Scientist: The target is a winged helix-turn-helix domain-containing protein from Methanosarcinaceae: MPENMNMPENMNLKIGEAAGVLYHRLEEGECSLNQVKTHLSANGFDSQMALMSIGWLAREDKISLDKKSNRWYVRLK

The starting antibody Fv, numbered sequentially along each chain, is: VH: EVQLVQSGAEVKKPGSSVKVSCKASGGTFRSSKISWVRQAPGQGLEWMGGILAINDNTNYAQKFQGRVTITADESTSTAYMELSSLRSEDTAVYYCARRPWFIFFKERPFYSWGQGTLVTVSS VL: NFMLTQPHSVSESPGKTVTISCTRSSGSIGGGFVYWYQQRPGSAPTTVIYRNKDRASGVPDRFSGSIDSSSNSASLTISGLKTEDEADYYCQSSDSATGYKVFGGGTKLTVL

A model of the two together, with the target as the first chain:
Amino acid sequence: MPENMNMPENMNLKIGEAAGVLYHRLEEGECSLNQVKTHLSANGFDSQMALMSIGWLAREDKISLDKKSNRWYVRLK
Amino acid sequence: EVQLVQSGAEVKKPGSSVKVSCKASGGTFRSSKISWVRQAPGQGLEWMGGILAINDNTNYAQKFQGRVTITADESTSTAYMELSSLRSEDTAVYYCARRPWFIFFKERPFYSWGQGTLVTVSS
Amino acid sequence: NFMLTQPHSVSESPGKTVTISCTRSSGSIGGGFVYWYQQRPGSAPTTVIYRNKDRASGVPDRFSGSIDSSSNSASLTISGLKTEDEADYYCQSSDSATGYKVFGGGTKLTVL
Repeated sequence: MPENMNMPENMNLKIGEAAGVLYHRLEEGECSLNQVKTHLSANGFDSQMALMSIGWLAREDKISLDKKSNRWYVRLK
Repeated sequence: EVQLVQSGAEVKKPGSSVKVSCKASGGTFRSSKISWVRQAPGQGLEWMGGILAINDNTNYAQKFQGRVTITADESTSTAYMELSSLRSEDTAVYYCARRPWFIFFKERPFYSWGQGTLVTVSS
Repeated sequence: NFMLTQPHSVSESPGKTVTISCTRSSGSIGGGFVYWYQQRPGSAPTTVIYRNKDRASGVPDRFSGSIDSSSNSASLTISGLKTEDEADYYCQSSDSATGYKVFGGGTKLTVL
């Protein structure tokens, strides 16, 4: 296939992939919101995608969100 | 049900390299994190590194950095671990292990280990 | 970096209860998840407990996991001990800063 083929971006698939990357990171321990953004950025997902991935996992009831010392933290249930 | 089948035992000389394969069957390889763990004779488990199949991002234990290369081939659902500059203390059983996450709502986590691959390093 | 310390061996009679400890040397035990693996002689490991206390599929409910922040440790408890439970048991956690997986040294369980 040509390397530069113009394909429509499948945002739903990309959000699901980001959620998977986040899930695997959370298996190592809880993350602050900044740690989530940093990890997802290192794996090729921007800050908006990082936030949407949290929403994906929250909808699947796989995480809890807690506020500690004015910071949000994400943890696997 | 996902199974991990590893390549067969190998006998290697010091200074050479070994590449062990780990083929996943019946599962969604792309959503997996594949880890490599070794066990020297009579010893405990030692983590070597792992790979996210989705984007090939790797993480290597500091002890093996520079000697280990972990790769994945989505088209064959196979992960590989290559260890170079072999020494006698690298004699061990090498295991792959899978930690899943699926992008579909209803997937259950199914943690699986390969059967192990004995690598013997001797002159 | 941290270490996970397990007793080298434990033994107990069939029908009794045994507890295997896993003590974290630095950082909080609750800062990462603890996994437990069973390895019978000559076999690959299998996962018994994931994320501190959840049993893997097919694991009997007589296996349980817990953590204790005051002693900075995790525990695997096996009640109603059976001869088939004789195996090596490993705890494992992750260093959240590096993502490195750290295994305990392993505990040989003997069922007399």

The structures, and each swap's effect on binding, are computed rather than measured.

What happens with H:Leu52→Thr in the heavy chain?

Colleague: H:Leu52 rests against target Val21 and His24. With threonine, the modelled interaction gets weaker, so the starting antibody remains the working design. No reliable pose emerges, but the shorter, more polar side chain probably covers this helix surface less well.

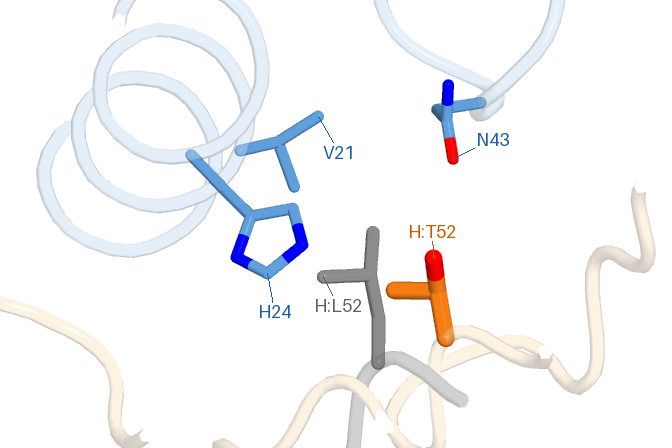
H:Leu52→Thr, with the old side chain in gray, the new one in orange, and target Val21, His24 and Asn43 in blue. Each close-up shows one of several predicted models, with close polar atoms joined by dashes; the discussion ignores those that don't recur across predictions.

Scientist: What about H:Ser31→Pro?

Colleague: H:Ser31 hydrogen-bonds through its backbone to target His24. The swap is a predicted loss and is dropped. The antibody's placement becomes uncertain. Proline restricts the backbone and lacks an amide hydrogen, so it may disturb the loop shape behind that bond.

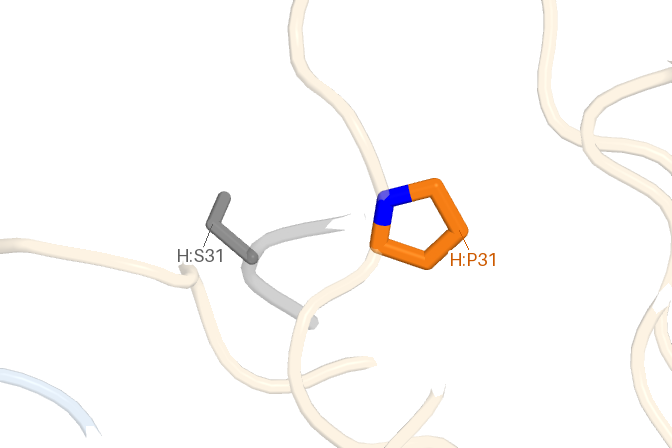
H:Ser31→Pro, with the old binder laid onto the new pose and no target residue near enough to draw.

Scientist: And L:Gly99→Ala in the light chain?

Colleague: L:Gly99, in CDR-L3, only grazes target Glu28. The modelled interaction weakens, and glycine stays. There is no trustworthy pose to explain why, though the loop may need glycine's flexibility or lack room for a methyl group.

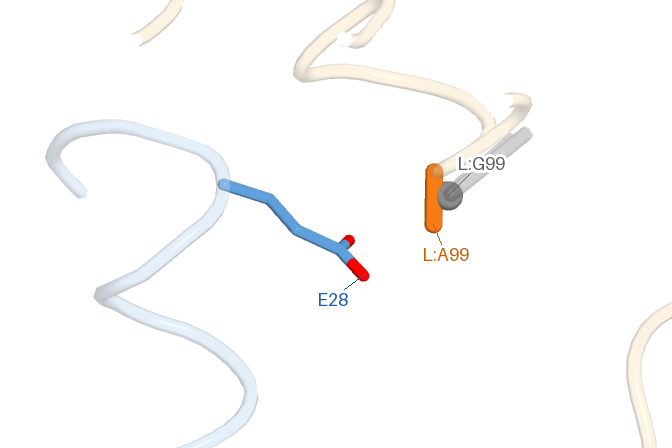
L:Gly99→Ala beside target Glu28.

Scientist: How does L:Gly32→Tyr fare?

Colleague: This CDR-L1 glycine lightly touches target Glu28 and Gly29. Tyrosine brings a predicted loss and is not kept. The complex cannot be modelled with confidence, so it is only a guess that the ring is too bulky here.

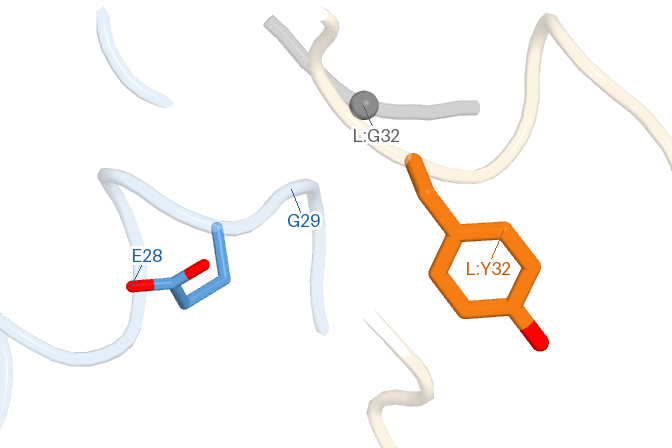
L:Gly32→Tyr beside target Glu28 and Gly29.

Scientist: What does L:Ser96→Leu do?

Colleague: L:Ser96, in CDR-L3, makes a backbone hydrogen bond to target Arg25. The modelled interaction gets stronger, and this becomes the working design. In place of that bond, leucine lies against target Glu28 and Gly29, where a helix turns into a loop. L:Phe33 also gains packing and a backbone-to-backbone hydrogen bond with target Glu28. The larger nonpolar side chain seems to seat the light chain more snugly on the helix end.

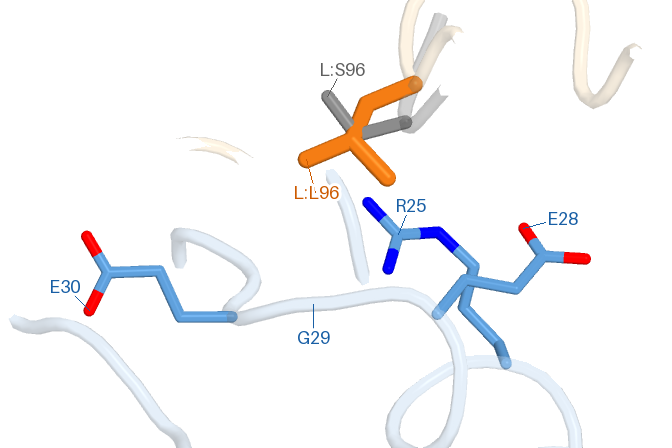
L:Ser96→Leu with target Arg25, Glu28, Gly29 and Glu30.

Scientist: Suppose H:Lys33→Arg and H:Asn55→Tyr come together?

Colleague: H:Lys33 leans on target His24 and forms a salt bridge with Glu28, while H:Asn55 hydrogen-bonds to the side chain and backbone of target Asn43. The predicted loss is large, and neither swap carries forward. No dependable pose results. Both replacements are bigger and may spoil closely fitted polar contacts, but their effects cannot be separated.

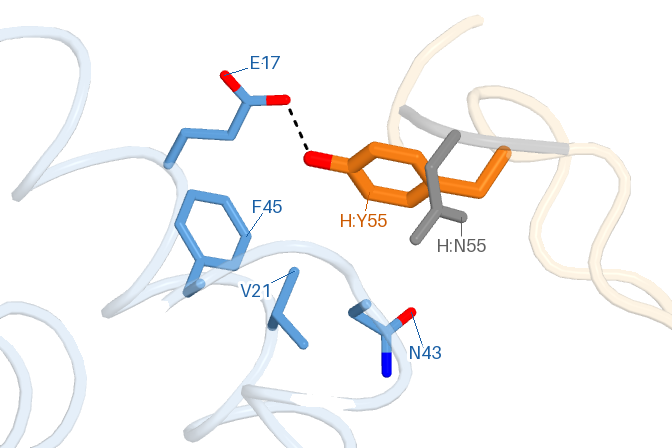
H:Asn55→Tyr with target Glu17, Val21, Asn43 and Phe45.

Scientist: What about L:Gly31→Arg?

Colleague: L:Gly31, in CDR-L1, just brushes target Gly29. Arginine gives a predicted gain and joins the working design. It lies along target Glu30, forming a salt bridge and a backbone-to-backbone hydrogen bond, and its backbone also bonds to target Arg75. Nearby, L:Gly30 gains a backbone bond to that same arginine, and L:Phe33 settles on target Leu76. A long, positive side chain likely suits the acidic residue in this target loop.

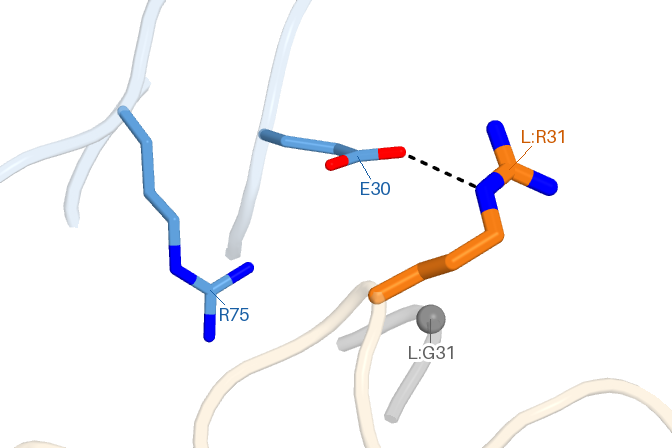
L:Gly31→Arg with target Glu30 and Arg75.

Scientist: How does a design with H:Arg99→Ile, L:Gly32→Ala and L:Asp54→Lys compare?

Colleague: H:Arg99 skims target His24 and Glu27, L:Gly32 skims target Glu28, Gly29 and Arg75, and L:Asp54 has no lasting contact. The modelled interaction strengthens, and all three swaps are kept. H:Ile99 packs against target His24, L:Ala32 remains in light contact, and L:Lys54 just reaches target Lys77. L:Arg51 gains a salt bridge to target Glu27, while L:Arg31 loses its bond to target Arg75. The new packing and charge pairing may help, though no single swap can take the credit. Alanine appears tolerated where tyrosine is not.

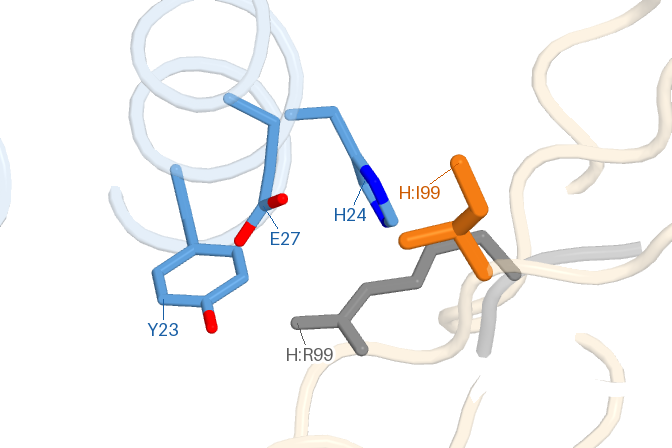
H:Arg99→Ile with target Tyr23, His24 and Glu27.

Scientist: And H:Leu52→Tyr with the reversal L:Lys54→Asp?

Colleague: H:Leu52 still covers target Val21 and His24, and L:Lys54 grazes target Lys77. The pair gives a predicted loss, leaving the working design unchanged. Tyrosine contacts target His24, His39 and Asn43, hydrogen-bonding to His39, but leaves Val21. L:Asp54 still grazes the target lysine. H:Phe105 gains packing on target Glu60, and H:Ile103 loses a backbone bond to target Lys62. Given the threonine result, leucine's nonpolar shape may fit this patch best, although the reversal could also contribute.

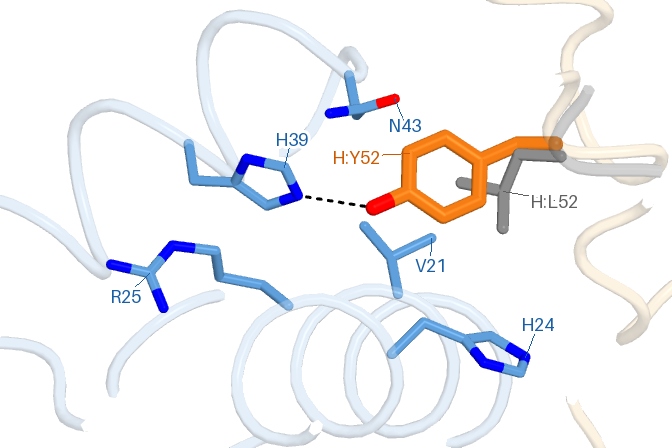
H:Leu52→Tyr with target Val21, His24, Arg25, His39 and Asn43.

Scientist: What comes of L:Arg31→Gln plus L:Arg51→Lys?

Colleague: L:Arg31 is salt-bridged to target Glu30. L:Arg51 bridges to target Glu27, rests on Leu76 and bonds to the Lys77 backbone. The modelled interaction gets much weaker, so both arginines stay. The replacements keep the packing and backbone bonds but lose the salt bridges. H:Ile103 also loses its bond to target Lys62, which H:Trp101 now touches, and L:Lys54 bonds to the backbone of target Lys77. Lost charge pairing is the likeliest cause, though neither bridge is tested alone.

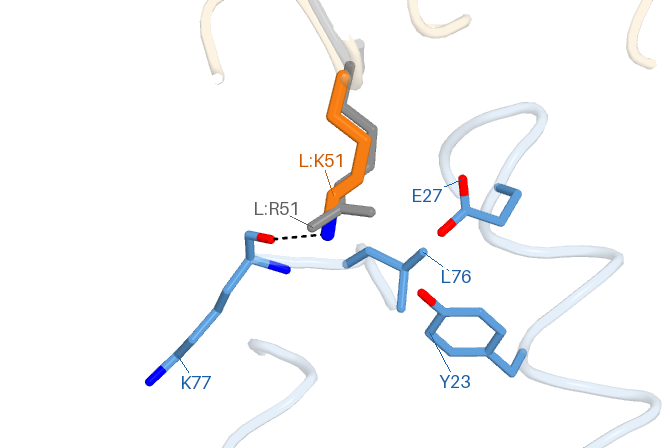
L:Arg51→Lys with target Tyr23, Glu27, Leu76 and Lys77.

Scientist: What happens with H:Trp101→Tyr?

Colleague: This CDR-H3 tryptophan lies across target Gly16, Ala19, Gly20, Tyr23 and His24. The modelled interaction is about the same, and the working design keeps tryptophan. Tyrosine gives up target Gly16 and Ala19 but reaches Leu57, Glu60 and Lys62, with hydrogen bonds to Trp56 and Glu60. H:Ile103 loses its bond to target Lys62. The small helix residues probably leave room for either ring, and the exchanged contacts seem to balance.

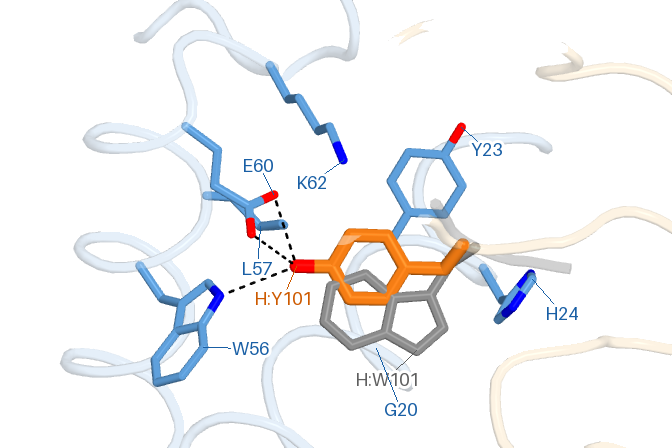
H:Trp101→Tyr with target Gly20, Tyr23, His24, Trp56, Leu57, Glu60 and Lys62.

Scientist: And L:Gly30→Glu with L:Ser94→Ala?

Colleague: L:Gly30 is in faint contact with target Arg75, and L:Ser94 sits against target Glu28. Predicted binding holds roughly level, and neither swap is adopted. Alanine preserves the packing, suggesting that the serine hydroxyl is dispensable. Glutamate bonds to target Arg75 through its backbone, without a salt bridge, so its charge may add little. Elsewhere, H:Trp101 loses contact with target His24.

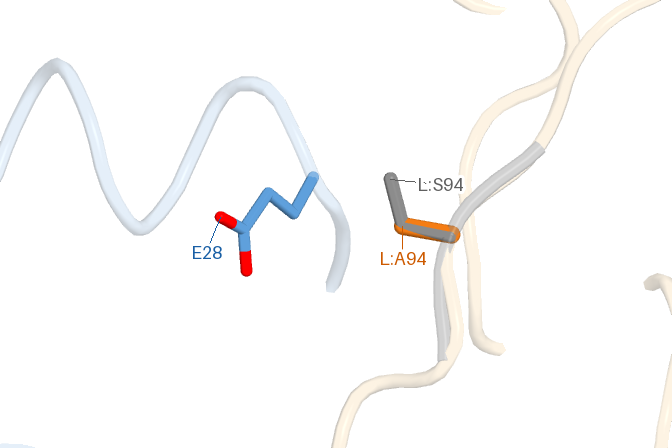
L:Ser94→Ala beside target Glu28.

Scientist: What do H:Ile103→Pro and H:Phe105→Ser do?

Colleague: Both CDR-H3 residues make backbone hydrogen bonds to target Lys62, and H:Ile103 also rests on target Trp56. The result is a predicted gain, and both swaps enter the working design. Proline only brushes target Glu60 and Lys62, while serine keeps its backbone bond. H:Trp101 leaves target His24 but gains packing on Trp56 and a hydrogen bond to Glu60, and H:Lys33 bonds to the backbone of target His24. Target Glu27 loses its hydrogen bond with H:Tyr111 and its salt bridge with L:Arg51. The pair may reshape the loop to seat the tryptophan better, but these mixed changes do not fully explain the gain.

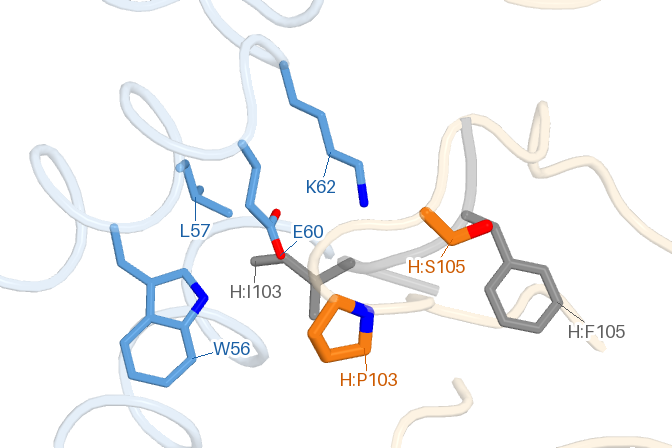
H:Ile103→Pro and H:Phe105→Ser with target Trp56, Leu57, Glu60 and Lys62.

Scientist: How about combining H:Trp101→Tyr, L:Gly30→Glu and L:Ala32→Ser?

Colleague: H:Trp101 now spans the target helices bearing Gly20 and Glu60. L:Gly30 bonds through its backbone to target Arg75, and L:Ala32 grazes target Glu28 and Gly29. The modelled interaction hardly changes, so the working design stands. Tyrosine again hydrogen-bonds to target Trp56 and Glu60, glutamate keeps the backbone bond, and serine touches only lightly. H:Ile54 gains contact with target Val21 as H:Phe104 loses target Arg59. Each replacement appears to do much the same job as before, though opposing effects could cancel.

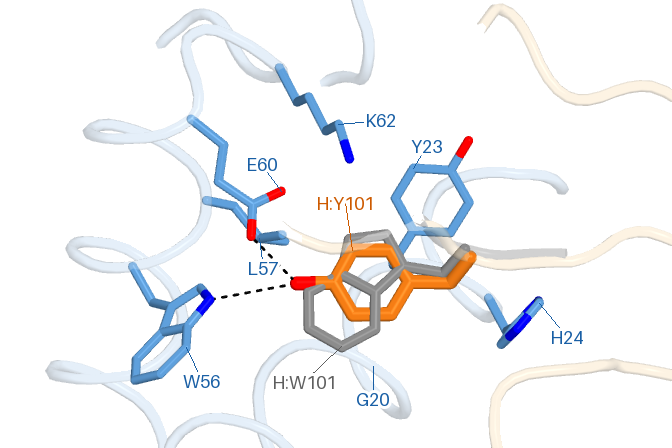
H:Trp101→Tyr among target Gly20, Tyr23, His24, Trp56, Leu57, Glu60 and Lys62.

Scientist: What about H:Ser31→Tyr with H:Ile54→Arg?

Colleague: H:Ser31 has its backbone bond to target His24, and H:Ile54 lies against target Glu17 and Gly20. The modelled interaction gets weaker, and both swaps are dropped. Tyrosine keeps the backbone bond. Arginine forms a salt bridge with target Glu17 but leaves Gly20, and H:Phe104 loses target Arg59. Since H:Arg30 already pairs with that glutamate, another bridge may not repay the lost packing, although the tyrosine could also be responsible.

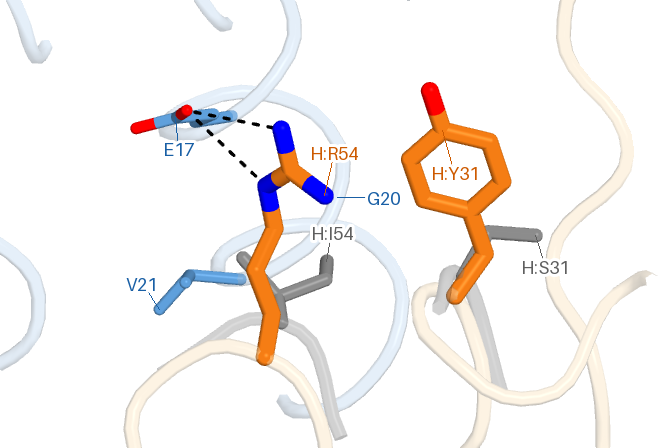
H:Ile54→Arg and H:Ser31→Tyr with target Glu17, Gly20 and Val21.

Scientist: Which design comes out best overall?

Colleague: The one carrying H:Arg99→Ile, H:Ile103→Pro, H:Phe105→Ser, L:Gly31→Arg, L:Gly32→Ala, L:Asp54→Lys and L:Ser96→Leu. Its modelled interaction is far stronger than the starting antibody's, and its interface is predicted with confidence. Its sequence is: VH: EVQLVQSGAEVKKPGSSVKVSCKASGGTFRSSKISWVRQAPGQGLEWMGGILAINDNTNYAQKFQGRVTITADESTSTAYMELSSLRSEDTAVYYCARIPWFPFSKERPFYSWGQGTLVTVSS VL: NFMLTQPHSVSESPGKTVTISCTRSSGSIGRAFVYWYQQRPGSAPTTVIYRNKKRASGVPDRFSGSIDSSSNSASLTISGLKTEDEADYYCQSSDLATGYKVFGGGTKLTVL

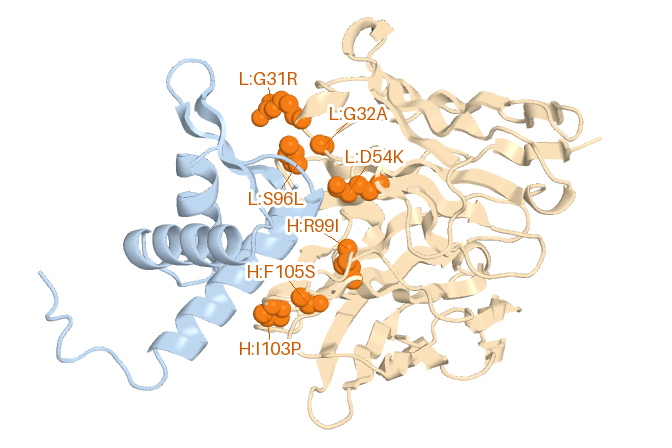
The whole final complex, with the target in pale blue, the binder in pale orange, and side chains that differ from the start as orange spheres.

Scientist: So what does this target want from a binder?

Colleague: The predictions favor nonpolar packing along the target helix from Gly16 to Glu28. That means an aromatic ring at H:101, either tryptophan or tyrosine, reaching across to target Glu60. It also means aliphatic side chains, with H:Leu52 over target Val21 and His24, H:Ile54 over target Gly20, and L:Leu96 at the helix end.

They also favor positive partners for the target's glutamates: H:Arg30 for Glu17, H:Lys33 for Glu27 and Glu28, L:Lys101 for Glu27, and L:Arg31 for Glu30. At the edges, H:Asn55 and H:Asn57 hydrogen-bond to target Asn43, while H:Phe104 and L:Phe33 supply broad aromatic contact. H:Ile99, H:Pro103 and H:Ser105 are favored too, but only as parts of combined swaps.

The predictions argue against threonine at H:52, proline at H:31, a bulky ring at L:32, and even alanine at L:99. Paired swaps also caution against enlarging H:Lys33 and H:Asn55 together, or replacing both L:Arg31 and L:Arg51. A new hydrogen bond or salt bridge need not bring a predicted gain when existing packing is lost along the way.